# Mutating a helical minibinder against the aphid protein ACYPI000676

The target is ACYPI000676, a protein from the aphid tribe Macrosiphini, and the binder is an 82-residue helical miniprotein.

Target sequence: MKNWVDQIPFDQIIIKLDLPDTFNSWFIITELHLWMIFVRLMNEGTQGTMIRNFIMEALWNDVEFRSKKLATVSADVRHRQIKELSDQLRGALVGYDEGWLSNDMVLASMVWRRIFNKECNDPEKIELVVKYIRKQMSILQLQTFDSLFTKKDVKWIKFV

Starting binder sequence: SEEEFRRYEDYLSDIYSFTHSELEKSGRLTEEFERELWRFRMRVLSAWTVEELREARRSLREILARYGISVEEVEERYRRAQ

Backbone model:
């Protein structure tokens, strides 16, 4: 998990998109980047499926760890919050896939709903994310399977 | 089907919470037992298909059996509590 997400430009994305510096912002940014990895894994057969499952398990361990450190709430509340995050993640992966397989307008709509919670009135911020996704995805396609998943040298570009 | 997956995933999530609460209240939830239940929960959270959810439930049965607990009896108590 760490090696695939260590170089994600979290601070740049939070600042440039004017997102709150919260656990939820960390989660939706991580979610977007994991979605791009899963698209890159789509045609890698059984190995792709195994790596995807490993990444998901690592995500939920990291979420559990962060949840315990950031908030002192009961186990019941934390478990319900994790369930909600899981439901949201599953919906987001479907929505991003739909946008990716359709066009930039559908993808922008998903970005608006998921990253901005339907509350962004600045189309330039939404366009920045769509352009970032397209550029980042082309870079992932140029990296070999071995470089990405054996050496775990993911080239996450800067968010500008 | 997508609806079948969602219902079963929700069900297993409820089973996790119910089991955790029962064991905690009865004082039977050791750190090791809790870690094993969390592994079950991770499999549910990470599942993509109904078959993977079925595998997660089989894992829960094995975990509970090591502590002398029947998963079928837990599920029955859960249903009665609804």

The target's site is helical. It offers nonpolar surface at F38, M56, W60, I82 and L93, interspersed with polar and charged residues including R52, N53, E57, N61, E64, H79, K83, D87 and R90.

All structures here are computed, and each mutation's effect is inferred from the modelled interface rather than measured. Each variant is built on the running best, initially the starting design, and compared with it.

## W38F

Predicted binding is much weaker with phenylalanine at position 38 of binder helix 2. The tryptophan lies against target W60, E64 and I82 and hydrogen bonds to N61, whereas phenylalanine reaches only E64. Both the breadth of the indole and its NH donor probably matter.

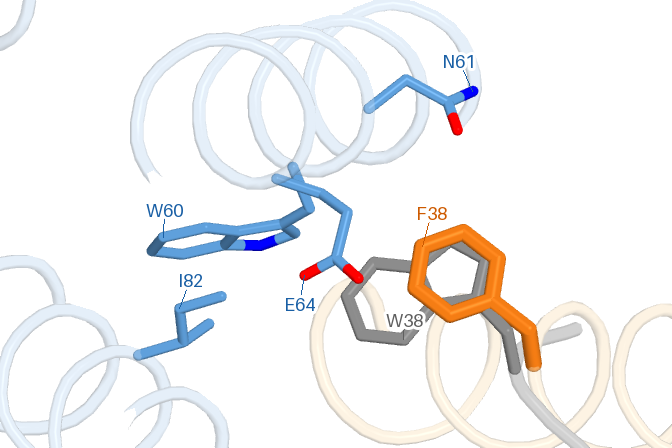
W38F with target W60, N61, E64 and I82, showing the old side chain in gray, the new one in orange and target residues in blue. Throughout, dashed lines are the polar contacts of just the one model drawn; the discussion ignores those that don't recur across predictions.

## W48E

W48E, in the loop after binder helix 2, is predicted to be severely damaging. Tryptophan rests on target R52, M56 and L93 and hydrogen bonds to N53. Glutamate keeps only R52, and their new salt bridge seems a poor exchange for the lost nonpolar contact.

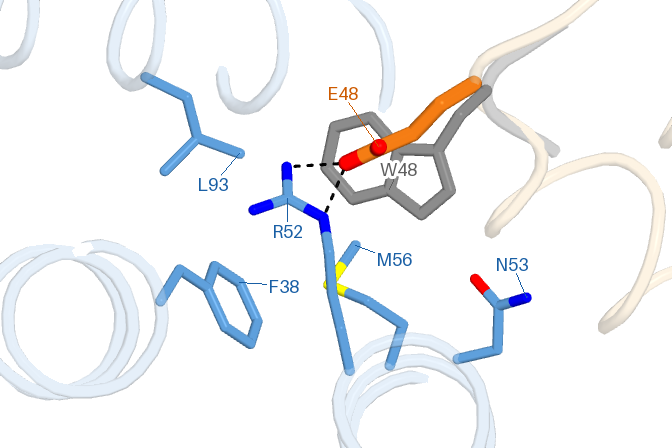
W48E beside target F38, R52, N53, M56 and L93.

## L45E

Glutamate at position 45 of binder helix 2 makes predicted binding far weaker. Leucine touches target W60 and I82; glutamate keeps W60 and hydrogen bonds to S86, but gives up I82. Placing a charge in this partly nonpolar spot probably costs more than the hydrogen bonding returns.

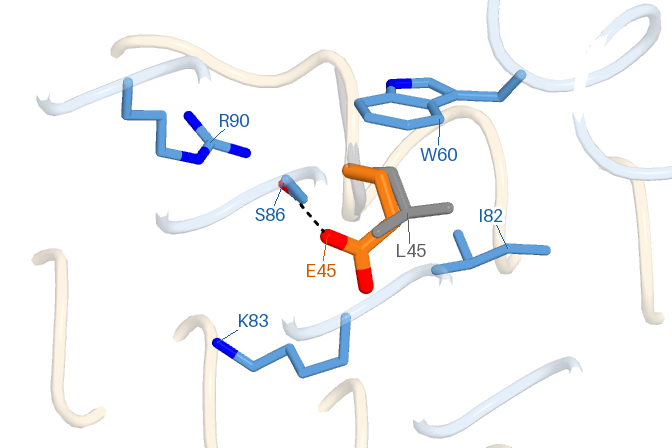
L45E among target W60, I82, K83, S86 and R90.

## L45W

Tryptophan at the same position is also predicted to be very damaging. It cannot be placed reliably, so contacts offer no explanation, although the ring may simply be too large for leucine's space.

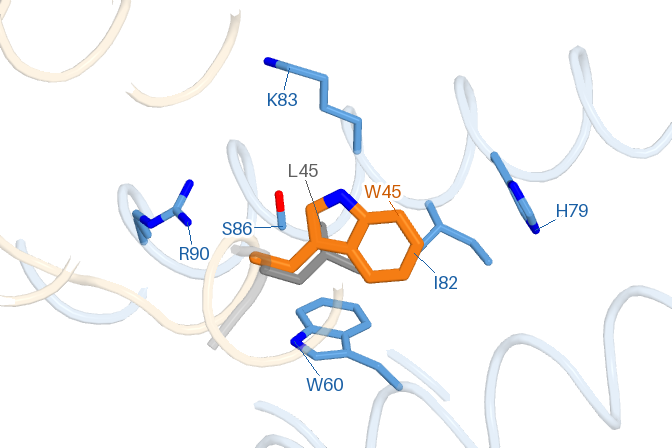
L45W with target W60, H79, I82, K83, S86 and R90.

## D10S

With D10S in binder helix 1, predicted binding is weaker. The aspartate forms a salt bridge with target K83, which serine only grazes. That pairing appears to outweigh any repulsion from nearby target D87.

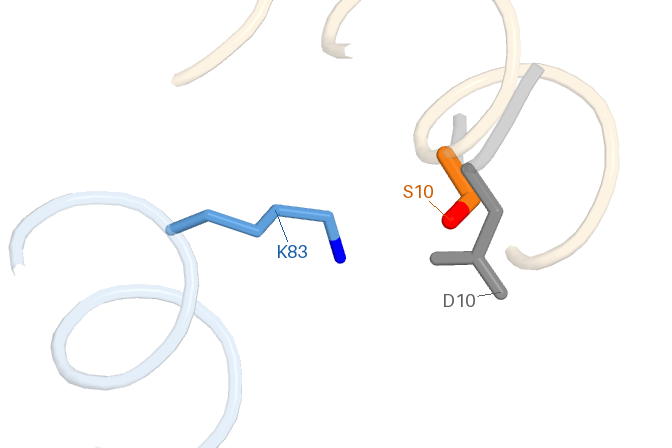
D10S next to target K83.

## E52V

This mutation in binder helix 3 is predicted to be damaging. Glutamate only brushes target N53, and valine makes no lasting contact. The cost may be indirect, since binder W48 loses its hydrogen bond to target N53 and its contact with M56.

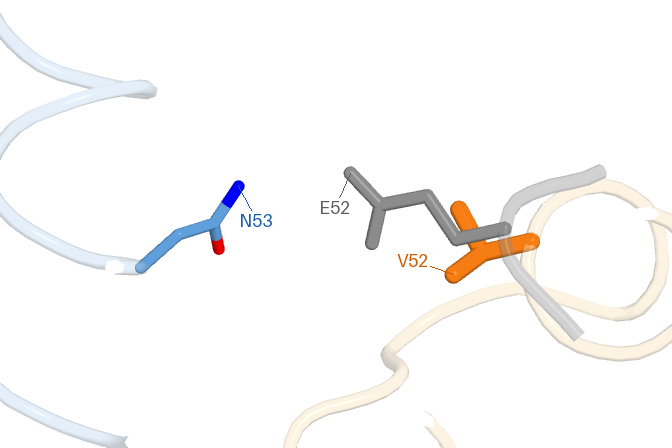
E52V near target N53.

## M42R

Predicted binding is stronger with arginine at position 42 of binder helix 2. It lies along target E57 and N61 as methionine does, and adds a hydrogen bond to N61. A long side chain with a polar tip plausibly suits these polar neighbours. M42R is carried forward in the running best.

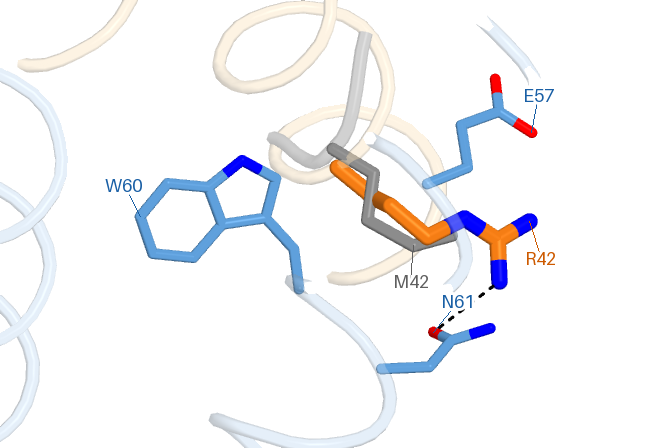
M42R with target E57, W60 and N61.

## R42Y

Replacing that arginine with tyrosine leaves predicted binding much weaker. The ring contacts target W60 as well as E57 and N61, but the hydrogen bond to N61 goes. Binder W38 also loses its hold on target W60 and N61, suggesting that tyrosine crowds it.

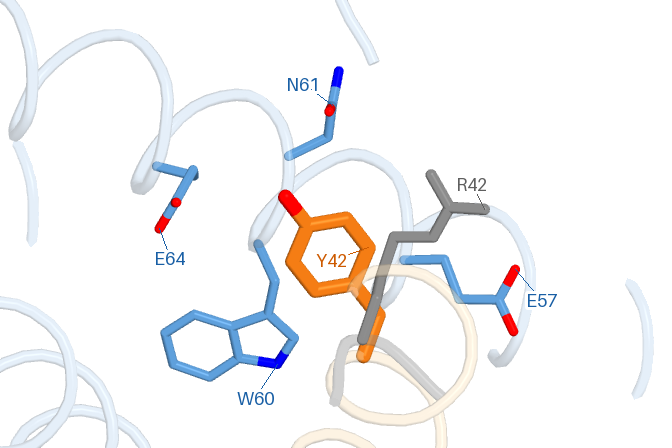
R42Y beside target E57, W60, N61 and E64.

## S46A

S46A, at the end of binder helix 2, is predicted to be damaging. Alanine keeps serine's contacts with target M56 and E57 but lacks its hydrogen bond to the E57 backbone, which points to the hydroxyl as the useful part.

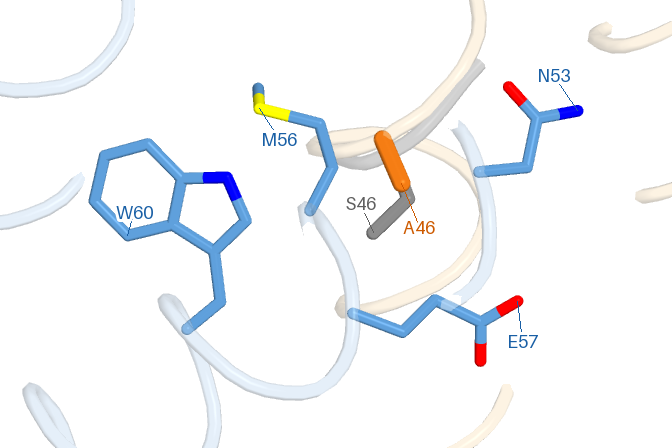
S46A with target N53, M56, E57 and W60.

## F5L

Leucine at position 5 of binder helix 1 gives weaker predicted binding. Phenylalanine leans against target R90, while leucine finds no stable partner, and the backbone hydrogen bond from binder V44 to R90 disappears too. The aromatic face may help position that arginine.

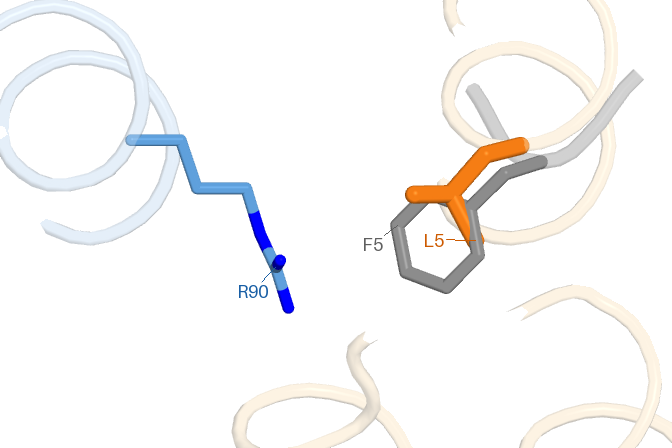
F5L beside target R90.

## S46N

Predicted binding is weaker with asparagine at binder position 46. It hydrogen bonds to target W60 but abandons serine's contacts with M56 and E57, and binder W48 lets go of target R52 and N53. Polarity alone does not seem to substitute for serine's geometry.

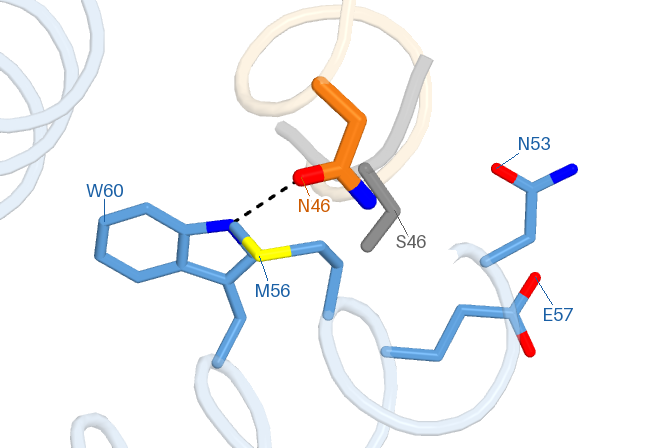
S46N among target N53, M56, E57 and W60.

## W48Y

Tyrosine in the binder loop is predicted to be damaging. In the running best, W48 spans target F38, R52, M56 and L93 and hydrogen bonds to N53. Tyrosine touches and hydrogen bonds to R52 alone. Like glutamate, it leaves the nonpolar patch, which is the likely cost.

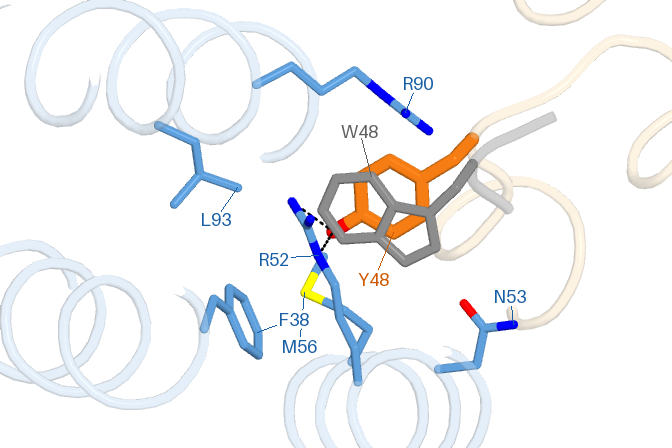
W48Y with target F38, R52, N53, M56, R90 and L93.

## Y16K

Predicted binding becomes far weaker with Y16K in binder helix 1. Both residues touch and hydrogen bond to target H79, so the local contacts do not explain it. Changes elsewhere may contribute: binder E9 loses its salt bridge to target K83, and binder W38 loses target W60 and N61.

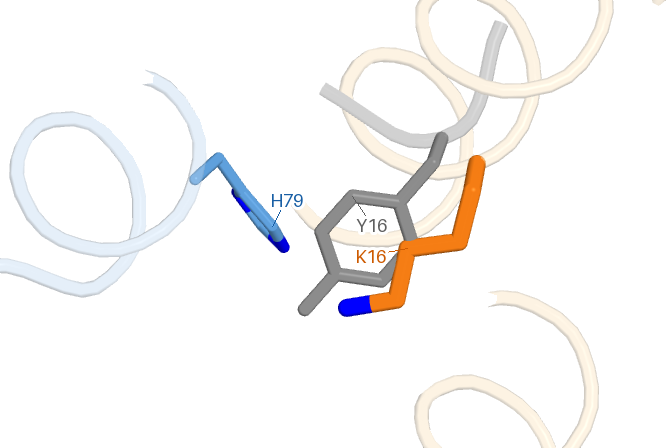
Y16K next to target H79.

## S17P

Proline at binder position 17 is predicted to be damaging. It sits more firmly against target H79 than serine does, but binder H20 loses that histidine, and binder W38 loses target W60 and N61. Lacking a backbone NH, proline probably distorts helix 1.

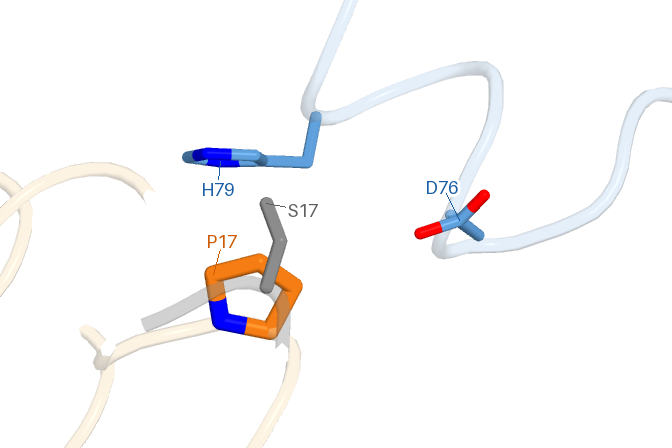
S17P with target D76 and H79.

## L45M

Methionine at binder position 45 yields weaker predicted binding. It keeps leucine's contacts and adds target S86, yet binder W38 parts from target W60 and N61, and binder E9 loses its salt bridge to target K83. Taken with L45E and L45W, this suggests that leucine's shape matters along with its hydrophobicity.

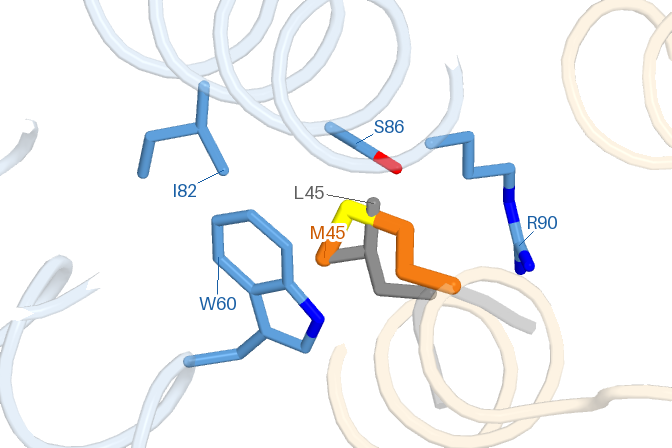
L45M among target W60, I82, S86 and R90.

## R41W

R41W, in binder helix 2, is predicted to be highly advantageous. Arginine hydrogen bonds to the backbone of target H79, whereas tryptophan lies across H79, I82 and K83, although binder L45 no longer reaches I82. The broad ring probably buries more surface, and removing a positive charge near target K83 may also help. R41W joins M42R in the running best.

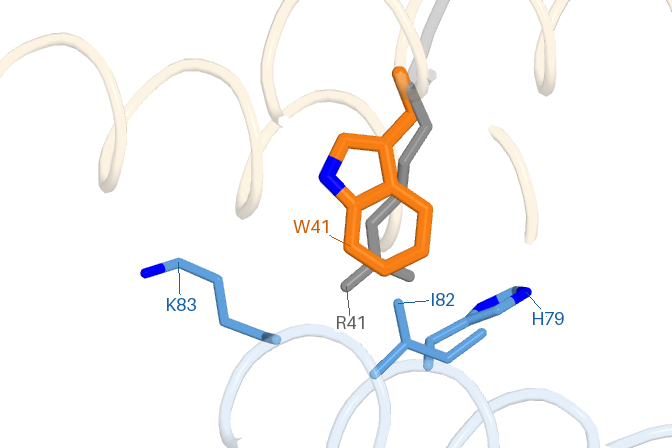
R41W with target H79, I82 and K83.

## A47H

Histidine at binder loop position 47 is predicted to be tolerated, with essentially no change. The hydrogen bond to target R90 comes from the binder backbone and survives, while a new contact with target N53 brings no evident benefit. The running best keeps alanine.

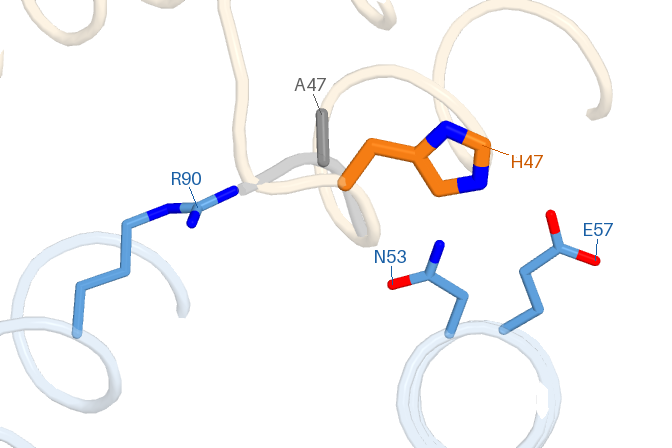
A47H near target N53, E57 and R90.

## S46F

Predicted binding is weaker with phenylalanine at binder position 46. The ring touches target N53, M56 and E57, but serine's hydrogen bond to the E57 backbone is lost, as with alanine and asparagine, making this the likely common cause. The salt bridge that binder R42 makes with target E57 in the running best also breaks.

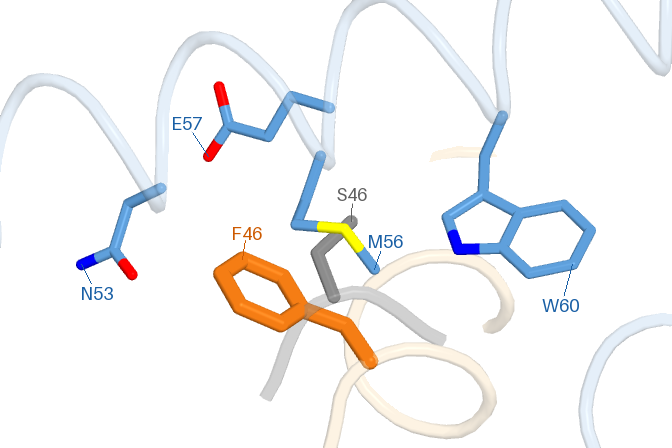
S46F beside target N53, M56, E57 and W60.

## The final design: R41W and M42R

The best design overall carries R41W and M42R. Its interface is modelled with confidence, and its predicted binding is much stronger than that of the starting design.

Final binder sequence: SEEEFRRYEDYLSDIYSFTHSELEKSGRLTEEFERELWRFWRRVLSAWTVEELREARRSLREILARYGISVEEVEERYRRAQ

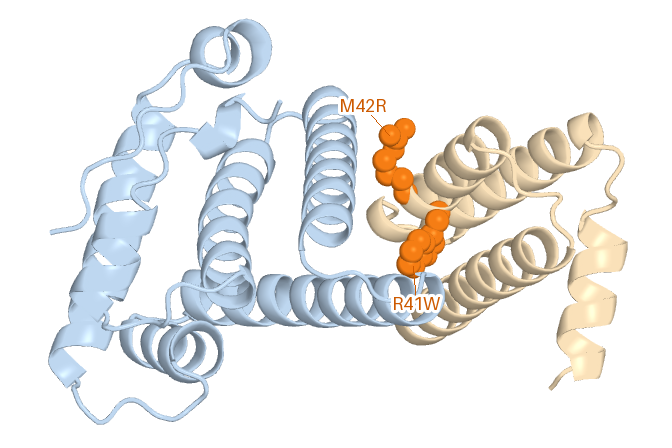
The final complex, with the target in pale blue, the binder in pale orange and the R41W and M42R side chains as orange spheres.

## What this target wants from a binder

The predictions favor an interface carried by binder helix 2 and the following loop, with tryptophan at 38 against target W60, N61 and E64, at 41 across target H79, I82 and K83, and at 48 over target F38, R52, M56 and L93. Between these rings, they favor arginine at 42 for target E57 and N61, leucine at 45 against target W60, and serine at 46 for the target E57 backbone.

Around that core, the preferred binder residues are phenylalanine at 5 beside target R90, aspartate at 10 for target K83, tyrosine at 16 by target H79, and glutamate at 52 near target N53.

In the binder, the predictions argue against smaller replacements for W38 or W48, charge or extra bulk at 45, tyrosine at 42, and proline at 17. They also warn against judging a mutation by its own contacts alone, since several gain locally while neighbouring tryptophans lose their grip.